User: Which surface does this nanobody cover on its target, a bacterial PIN domain-containing protein?

Target: MSLILDAGALIAVERGDRDTAAVIEAARQQEQRVVFVPAGVVGQVWRGGGRQARLARLLHARGVVVEPLTDIGARAAGVLCGSAGTTDVVDASVVLAARRHRATVVSSDRGDLQILDPRLLLVDC

Starting binder: QVQLVESGGGVVQTGDSLMLSCTVSGHIFSSYFIGWFRQTPRKQREFVAAISNNIDLTIYGNSVKGRFTVSRDNAKNMVYLRMNSLKPEDTAVYFCAVKDLRLSGLLEPKSYRYWGQGTQVTVSS

Computed backbone of the complex, before any changes:
């Protein structure tokens, strides 16, 4: 199963959470499995300080793909936000990535994502 | 209350395969992990593998990765641990246990709420 990481998952990696790291590593080791990070999620957590070495290693690791938010993707995220009555385009991009890749989302705030898609496959970190 | 019952333990030779089963019954969270742990005398329980009931997520301890496979049959309320290429070091009492579907404590025995009684696996030279 491929994974989508939201901001809570990246923060868990940044702080050295062993359980989150184990799940990400398990996904990276499987052939044809990818760990996806929407670029907007990177923007939510990246600050460029020296305390983000673990996050930097994750984002450059084999089997981890940072996906850009294209104009087409952004418009799709906007439509999803409109349908759900929310304004969080980054959360919408996480949901759309999970649909596109048939992936499970690693998240610390499932409630916000479930508003956008109650059928989303989630694991709490 | 939740009940877990392991079966399939026994005495085998180095290099053999063995399959353990864990029957899960009672009122369980709608989403959960089943974890396999093992214990030798005077040692803490060691994490072996885990599987979620609903999101196709599996995790393996480093000492068993590549040799053991965890799987499930939700229709039968069973989880399986297939152990290949067994070594004397795999000799232990094997337990299945259940926790909620959160990554916090996934690798830690203390985070698992309900436990089976265990089944002995002995690997001879």
């Amino acid at each position: 199963m491929s994974l989508i990481l939201d901001a809570g998952a990246l923060i868990a990696v940044e702080r050295g959470d062993r359980d989150t790291a184990a799940v990400i590593e398990a996904a990276r080791q499987q052939e044809q499995r990818v760990v996806f990070v929407p670029a907007g999620v990177v923007g939510q957590v990246w600050r460029g300080g020296g305390r983000q070495a673990r996050l930097a290693r994750l984002l450059h690791a084999r089997g981890v793909v940072v996906e850009p938010l294209t104009d087409i993707g952004a418009r799709a995220a906007g439509v999803l936000c409109g349908s759900a009555g929310t304004t969080d385009v980054v959360d919408a991009s996480v949901v759309l990535a999970a649909r596109r890749h048939r992936a499970t989302v690693v998240s610390s705030d499932r409630g916000d994502l479930q508003i956008l898609d109650p059928r989303l496959l989630l694991v709490d970190c | 209350q939740v009940q877990l019952v392991e079966s399939g333990g026994g005495v085998v030779q180095t290099g053999d395969s063995l399959m353990l089963s864990c029957t899960v019954s009672g009122h369980i969270f709608s989403s959960y992990f089943i974890g396999w742990f093992r214990q030798t005398p005077r040692k803490q329980r060691e994490f072996v593998a885990a599987i979620s009931n609903n999101i196709d997520l599996t995790i393996y301890g480093n000492s068993v990765k590549g040799r053991f496979t965890v799987s499930r049959d939700n229709a039968k309320n069973m989880v399986y641990l297939r152990m290949n290429s067994l070594k004397p070091e795999d000799t232990a009492v094997y337990f299945c246990a259940v926790k909620d579907l959160r990554l916090s404590g996934l690798l830690e025995p203390k985070s698992y709420r309900y436990w089976g009684q265990g089944t002995q696996v002995t690997v001879s030279s």

Expert: It covers a helix around target D19 to V23, a strand around V123 and D124, and both chain ends, mainly using CDR2 and CDR3. Numbering is sequential along each chain, with no antibody scheme. All structures and binding changes here are computed predictions, not observations.

User: Binder L103 in CDR3 packs against target T20, V23, V123, D124 and C125, and hydrogen-bonds backbone to backbone with D124. True or false: L103F would cost the binder some binding.

Expert: True, the predicted loss is large. The phenylalanine keeps the hydrogen bond and reaches target V106, but stops packing on T20 and D124, while binder F33 loses target V123. The ring probably fits this site poorly.

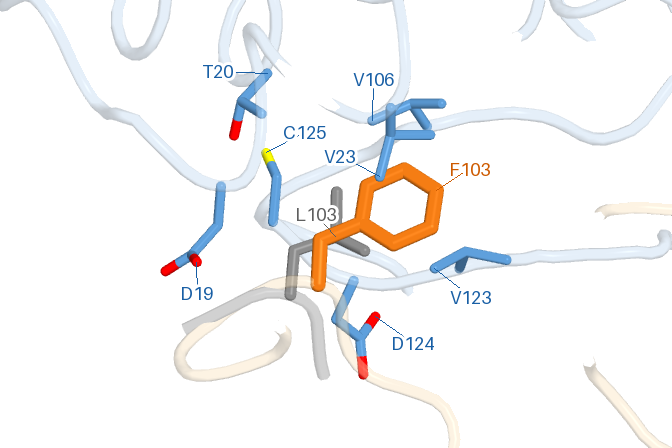
L103F near target T20, V23 and V123, with the old side chain gray, the new one orange and target residues blue. In every panel, a dashed line is a polar contact in that particular model; the description keeps to bonds found in a majority of the models.

User: Binder T58 in CDR2 grazes target A26 and Q30, and E108 in CDR3 has no steady contact. Does T58P/E108S improve binding, or is it a liability?

Expert: It improves predicted binding and becomes the parent sequence. Neither position gains contacts, but binder L57 shifts from target V23 to A26 and A27, and binder L107 picks up A22, while some packing on the target strand goes. Proline may stiffen CDR2, though either change could be responsible.

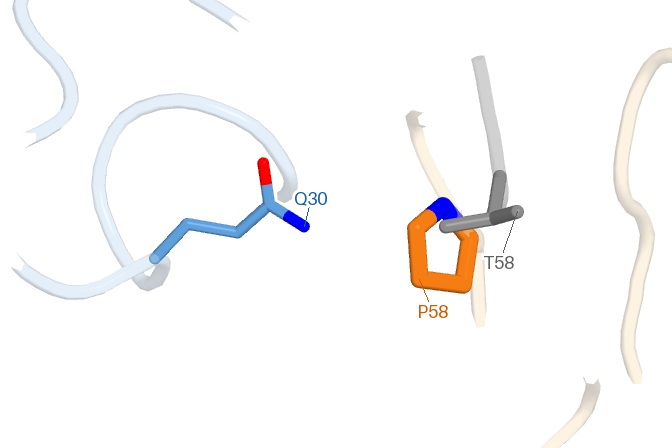
T58P beside target Q30.

User: Binder I55 now rests on target M1, T104 and V123, while L101 brushes target L122 to D124. Does I55V/L101S weaken the interaction?

Expert: Yes, it weakens in the prediction. Valine loses target M1, and serine only skims D124. Both side chains shrink, plausibly leaving less hydrophobic surface buried.

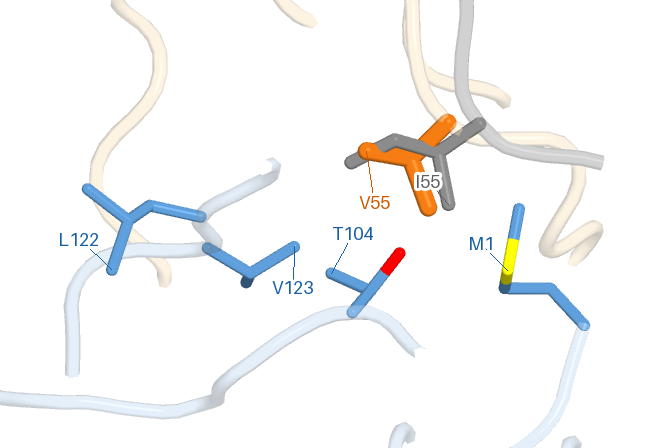
I55V among target M1, T104 and V123.

User: Binder S104 lightly touches target D19 and D124. Is S104P tolerated without loss of affinity?

Expert: No, predicted affinity falls sharply, and no reliable pose emerges. Proline restricts the backbone and removes an amide hydrogen, which may distort CDR3 between its hydrogen-bonding residues.

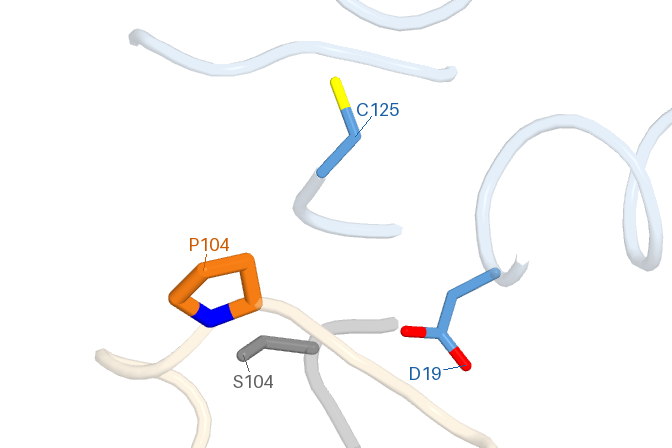
S104P near target D19 and C125.

User: Next to S104, binder L106 packs on target D19 and makes a backbone hydrogen bond to it. True or false: S104Y/L106Y would cost some binding.

Expert: True, much of the predicted binding is lost. The pose is uncertain, so crowding by the two rings is only a guess.

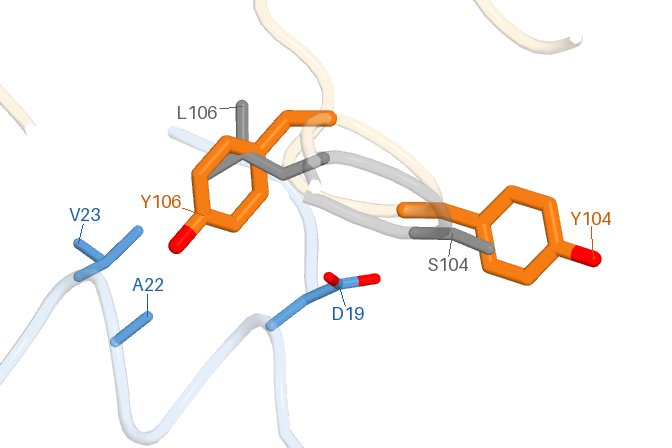
S104Y/L106Y with target D19, A22 and V23.

User: Binder D56 skims target M1 and Q30, L103 sits between the target's helix and strand, and G105 makes a backbone hydrogen bond to target D19. Is D56M/L103K/G105N an improvement or a liability?

Expert: It's a major predicted liability, with no trustworthy pose. Burying lysine's charge among the target's valines could be costly, but the three changes can't be separated.

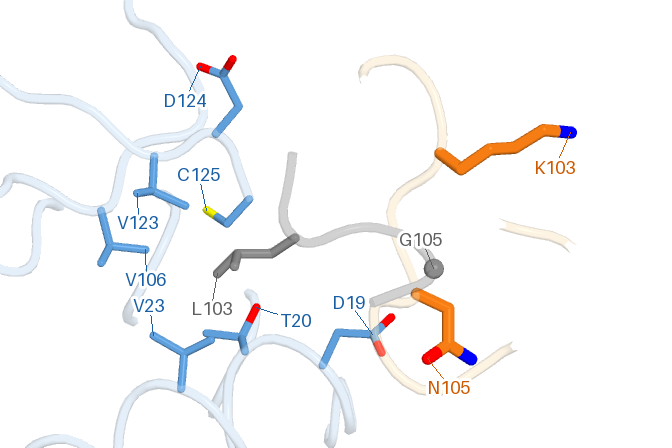
L103K/G105N laid onto the parent's pose, near target D19, V23 and V123.

User: Binder P58 grazes target A26 and Q30, R102 packs on target D124, and G105 bonds to target D19. Does P58A/R102E/G105K weaken the interaction?

Expert: Yes, greatly, according to the model. Those contacts persist, and binder D56 gains a salt bridge with target R33, although binder I55 loses V123. The contacts explain little, but glutamate beside the acidic D124 may be repelled.

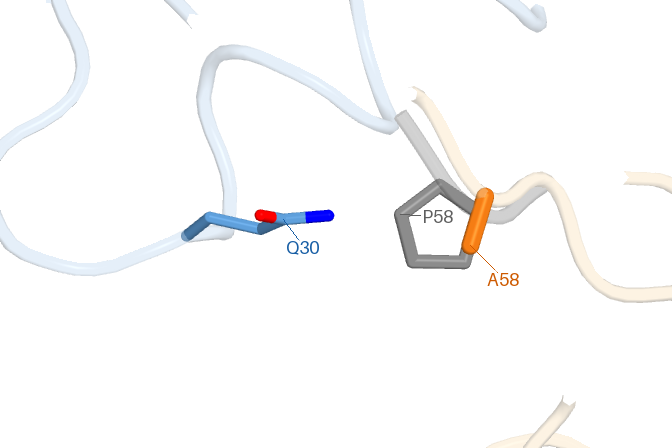
P58A beside target Q30.

User: Binder L57 lies on target A26 and A27, next to the lightly touching P58. Is L57W/P58W/G105N, which also replaces the glycine at target D19, tolerated?

Expert: No, computed affinity drops steeply, and the binder can't be placed with confidence. Adjacent tryptophans may be too bulky against the helix, or losing glycine may strain CDR3.

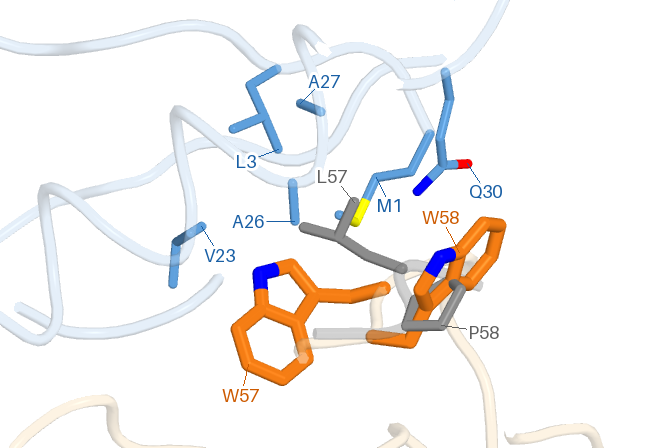
L57W/P58W with target V23, A26, A27 and Q30.

User: Binder L101 brushes the target strand, and L103 packs on both strand and helix. True or false: L101H/L103T would cost some binding.

Expert: True, by a wide predicted margin. Histidine hydrogen-bonds to the backbones of target L122 and D124, but threonine loses leucine's packing and hydrogen bond, only grazing D124. The new polar contacts apparently can't replace a well-filled hydrophobic site.

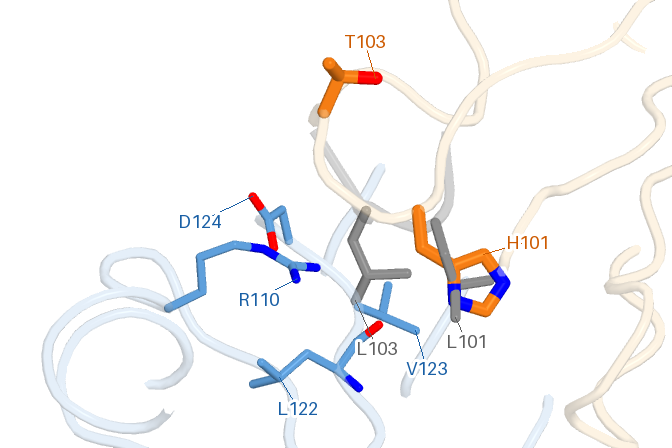
L101H/L103T near target L122, V123 and D124, with the old binder laid onto the new pose.

User: Binder I55 touches target M1, T104 and V123, I59 touches target V23, and G105 bonds to target D19. Does I55L/I59M/G105E help or hurt?

Expert: It's predicted to hurt badly, leaving no dependable pose. Glutamate near the acidic D19 is one suspect, though the other changes may contribute.

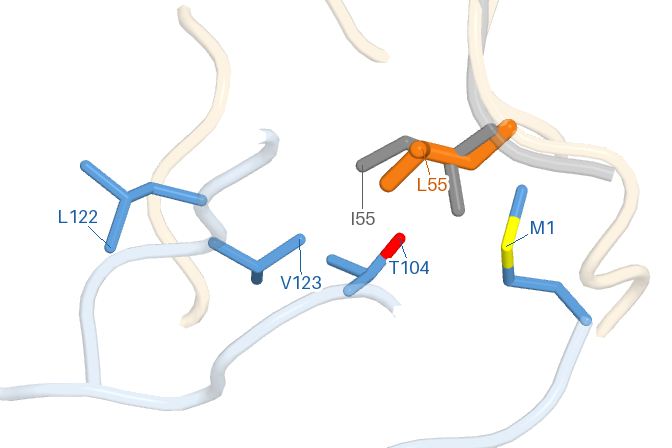
I55L near target M1, T104 and V123.

User: Does I55A/L106G weaken the interaction, given binder I55's packing around target M1 and L106's on target D19?

Expert: Yes, the modelled interaction is far weaker, and its geometry is unclear. Trimming both side chains probably sacrifices packing in both loops.

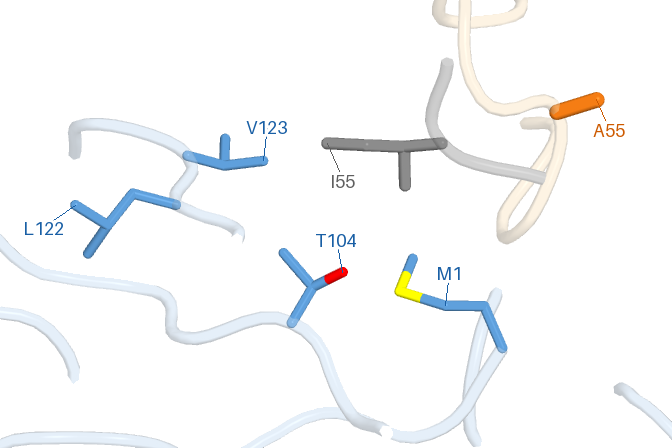
I55A laid onto the parent's pose, near target M1, T104 and V123.

User: Binder S31 in CDR1 and S52 in CDR2 have no steady contacts, while L103 bridges the target's helix and strand. Is S31D/S52M/L103I tolerated?

Expert: Yes, predicted affinity even improves, making this candidate the parent sequence. Isoleucine keeps leucine's contacts and adds target D19, methionine reaches target V123, and aspartate stays clear of the target. Binder F33 regains V123 as I55 leaves it, and binder I59 trades V23 for A26. Better hydrophobic packing is a plausible cause, but no single change can take the credit.

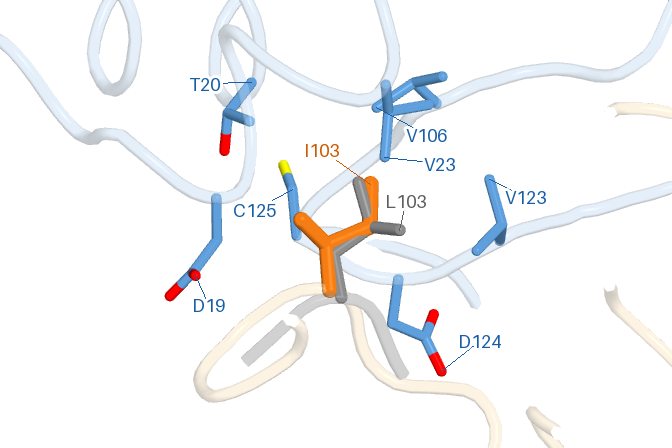
L103I among target D19, T20, V23 and V123.

User: Binder D56 now makes a backbone hydrogen bond to target R33, R102 packs on target D124, and I103 spans helix and strand. True or false: D56Q/R102N/I103L would cost some binding.

Expert: True, the computed cost is heavy. Glutamine and asparagine keep those contacts, but leucine doesn't pack on target D19 or D124. Since leucine serves in earlier parents, removing the charges that complement target R33 and D124 may also matter.

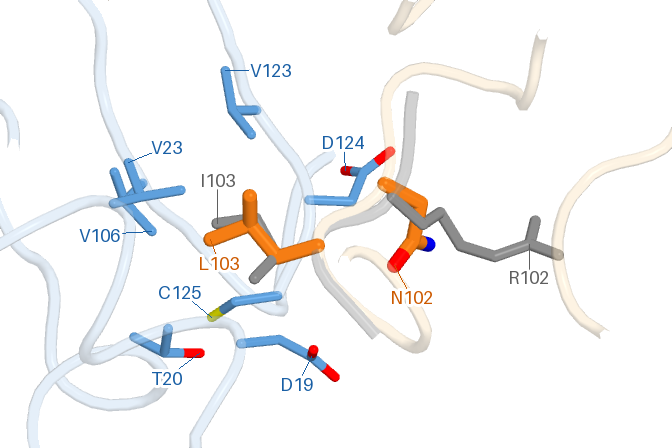
R102N/I103L near target D19, V123 and D124.

User: Binder P58 skims target A26 and Q30, I59 packs on target A22 and A26, and L107 packs on target R18, D19 and A22, with a backbone hydrogen bond to D19. Is P58K/I59L/L107I an improvement or a liability?

Expert: It's a predicted liability. L59 adds target V23, but I107 keeps only the R18 packing and the hydrogen bond, and binder I103 loses target T20. Branching nearer the backbone may suit position 107 less well, and losing proline could contribute.

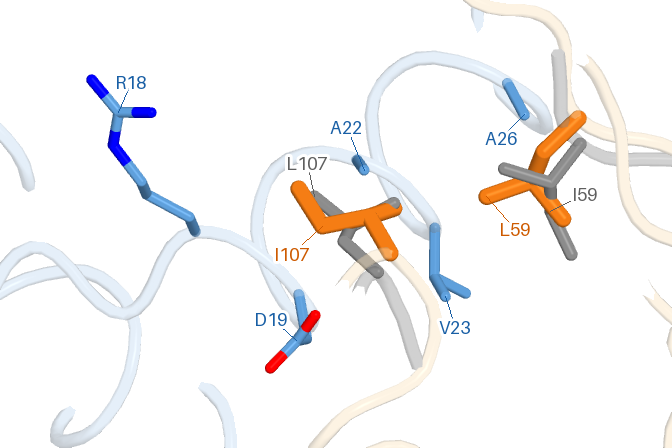
I59L/L107I along target R18, D19, A22, V23 and A26.

User: Does I103K/G105I weaken the interaction, with binder I103 lying against target V23 and V123 and G105 bonded to target D19?

Expert: Yes, severely in the prediction, with no convincing pose. Lysine brings charge to a largely hydrophobic site, and isoleucine may not adopt the backbone shape that glycine allows.

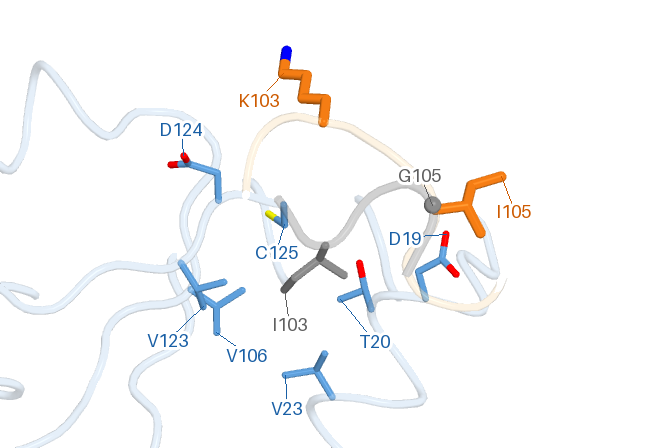
I103K/G105I laid onto the parent's pose, near target D19, V23 and V123.

User: Binder D56 bonds to target R33, and L101 now packs on target V123. Is D56E/L101P tolerated?

Expert: No, expected affinity is much lower, and the pose is unresolved. Glutamate preserves the charge, so proline disturbing CDR3 seems the likelier cause, though that isn't established.

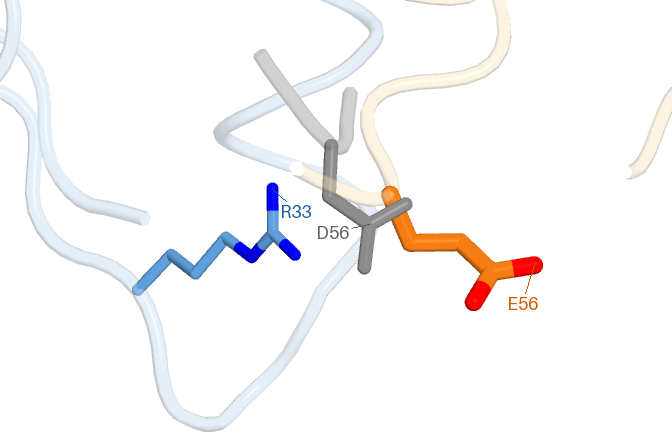
D56E beside target R33.

User: Binder N53 in CDR2 has no steady target contact. True or false: N53T would cost some binding.

Expert: False; it gains predicted binding and becomes the parent sequence. Threonine makes no steady contact either, but binder I55 gains a backbone hydrogen bond to target R33, L57 packs on R33, and P58 settles on Q30, while binder F33 loses V123. The effect is probably indirect, through the shape of CDR2.

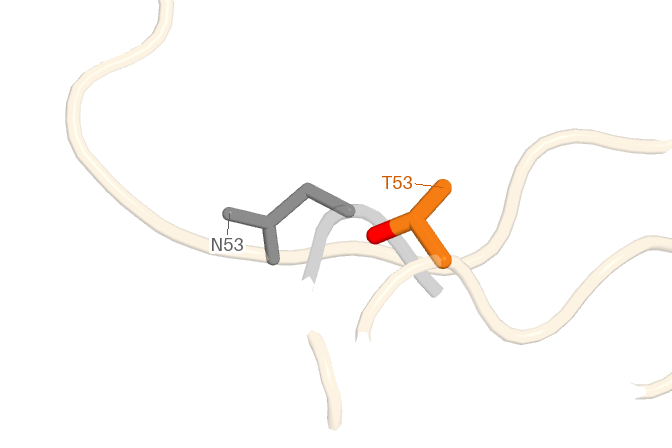
N53T, with no target residue close enough to be drawn.

User: Which design comes out best overall?

Expert: The one carrying S31D/S52M/N53T/T58P/L103I/E108S. It is predicted to bind far better than the start, with a confidently modelled interface.

Final binder: QVQLVESGGGVVQTGDSLMLSCTVSGHIFSDYFIGWFRQTPRKQREFVAAIMTNIDLPIYGNSVKGRFTVSRDNAKNMVYLRMNSLKPEDTAVYFCAVKDLRISGLLSPKSYRYWGQGTQVTVSS

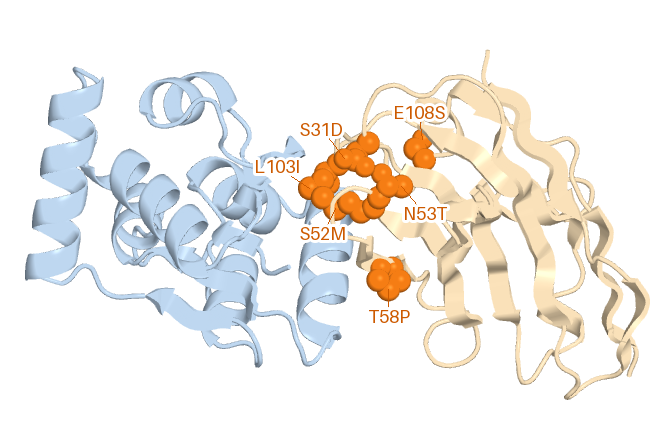
The whole final complex, with the target pale blue, the binder pale orange and side chains that differ from the start as orange spheres.

User: What does this target want from a binder?

Expert: The predictions favor a medium-sized aliphatic residue at binder 103, isoleucine in the best design, packed between the target's helix and strand and backbone-bonded to target D124. They favor binder G105, L106 and L107 around target D19, and R102 beside target D124. Hydrophobic binder M52 and L101 cover target V123, I55 covers M1, and L57 and I59 lie along the helix. Binder I55 and D56 make backbone hydrogen bonds to target R33, with T53 and P58 possibly shaping that loop.

They disfavor phenylalanine at binder 103 and proline at 104. Less certainly, because these changes come in combinations, they argue against polar or charged residues at 103, replacing G105 or R102, shrinking I55, L101 or L106, and large aromatics against the target helix.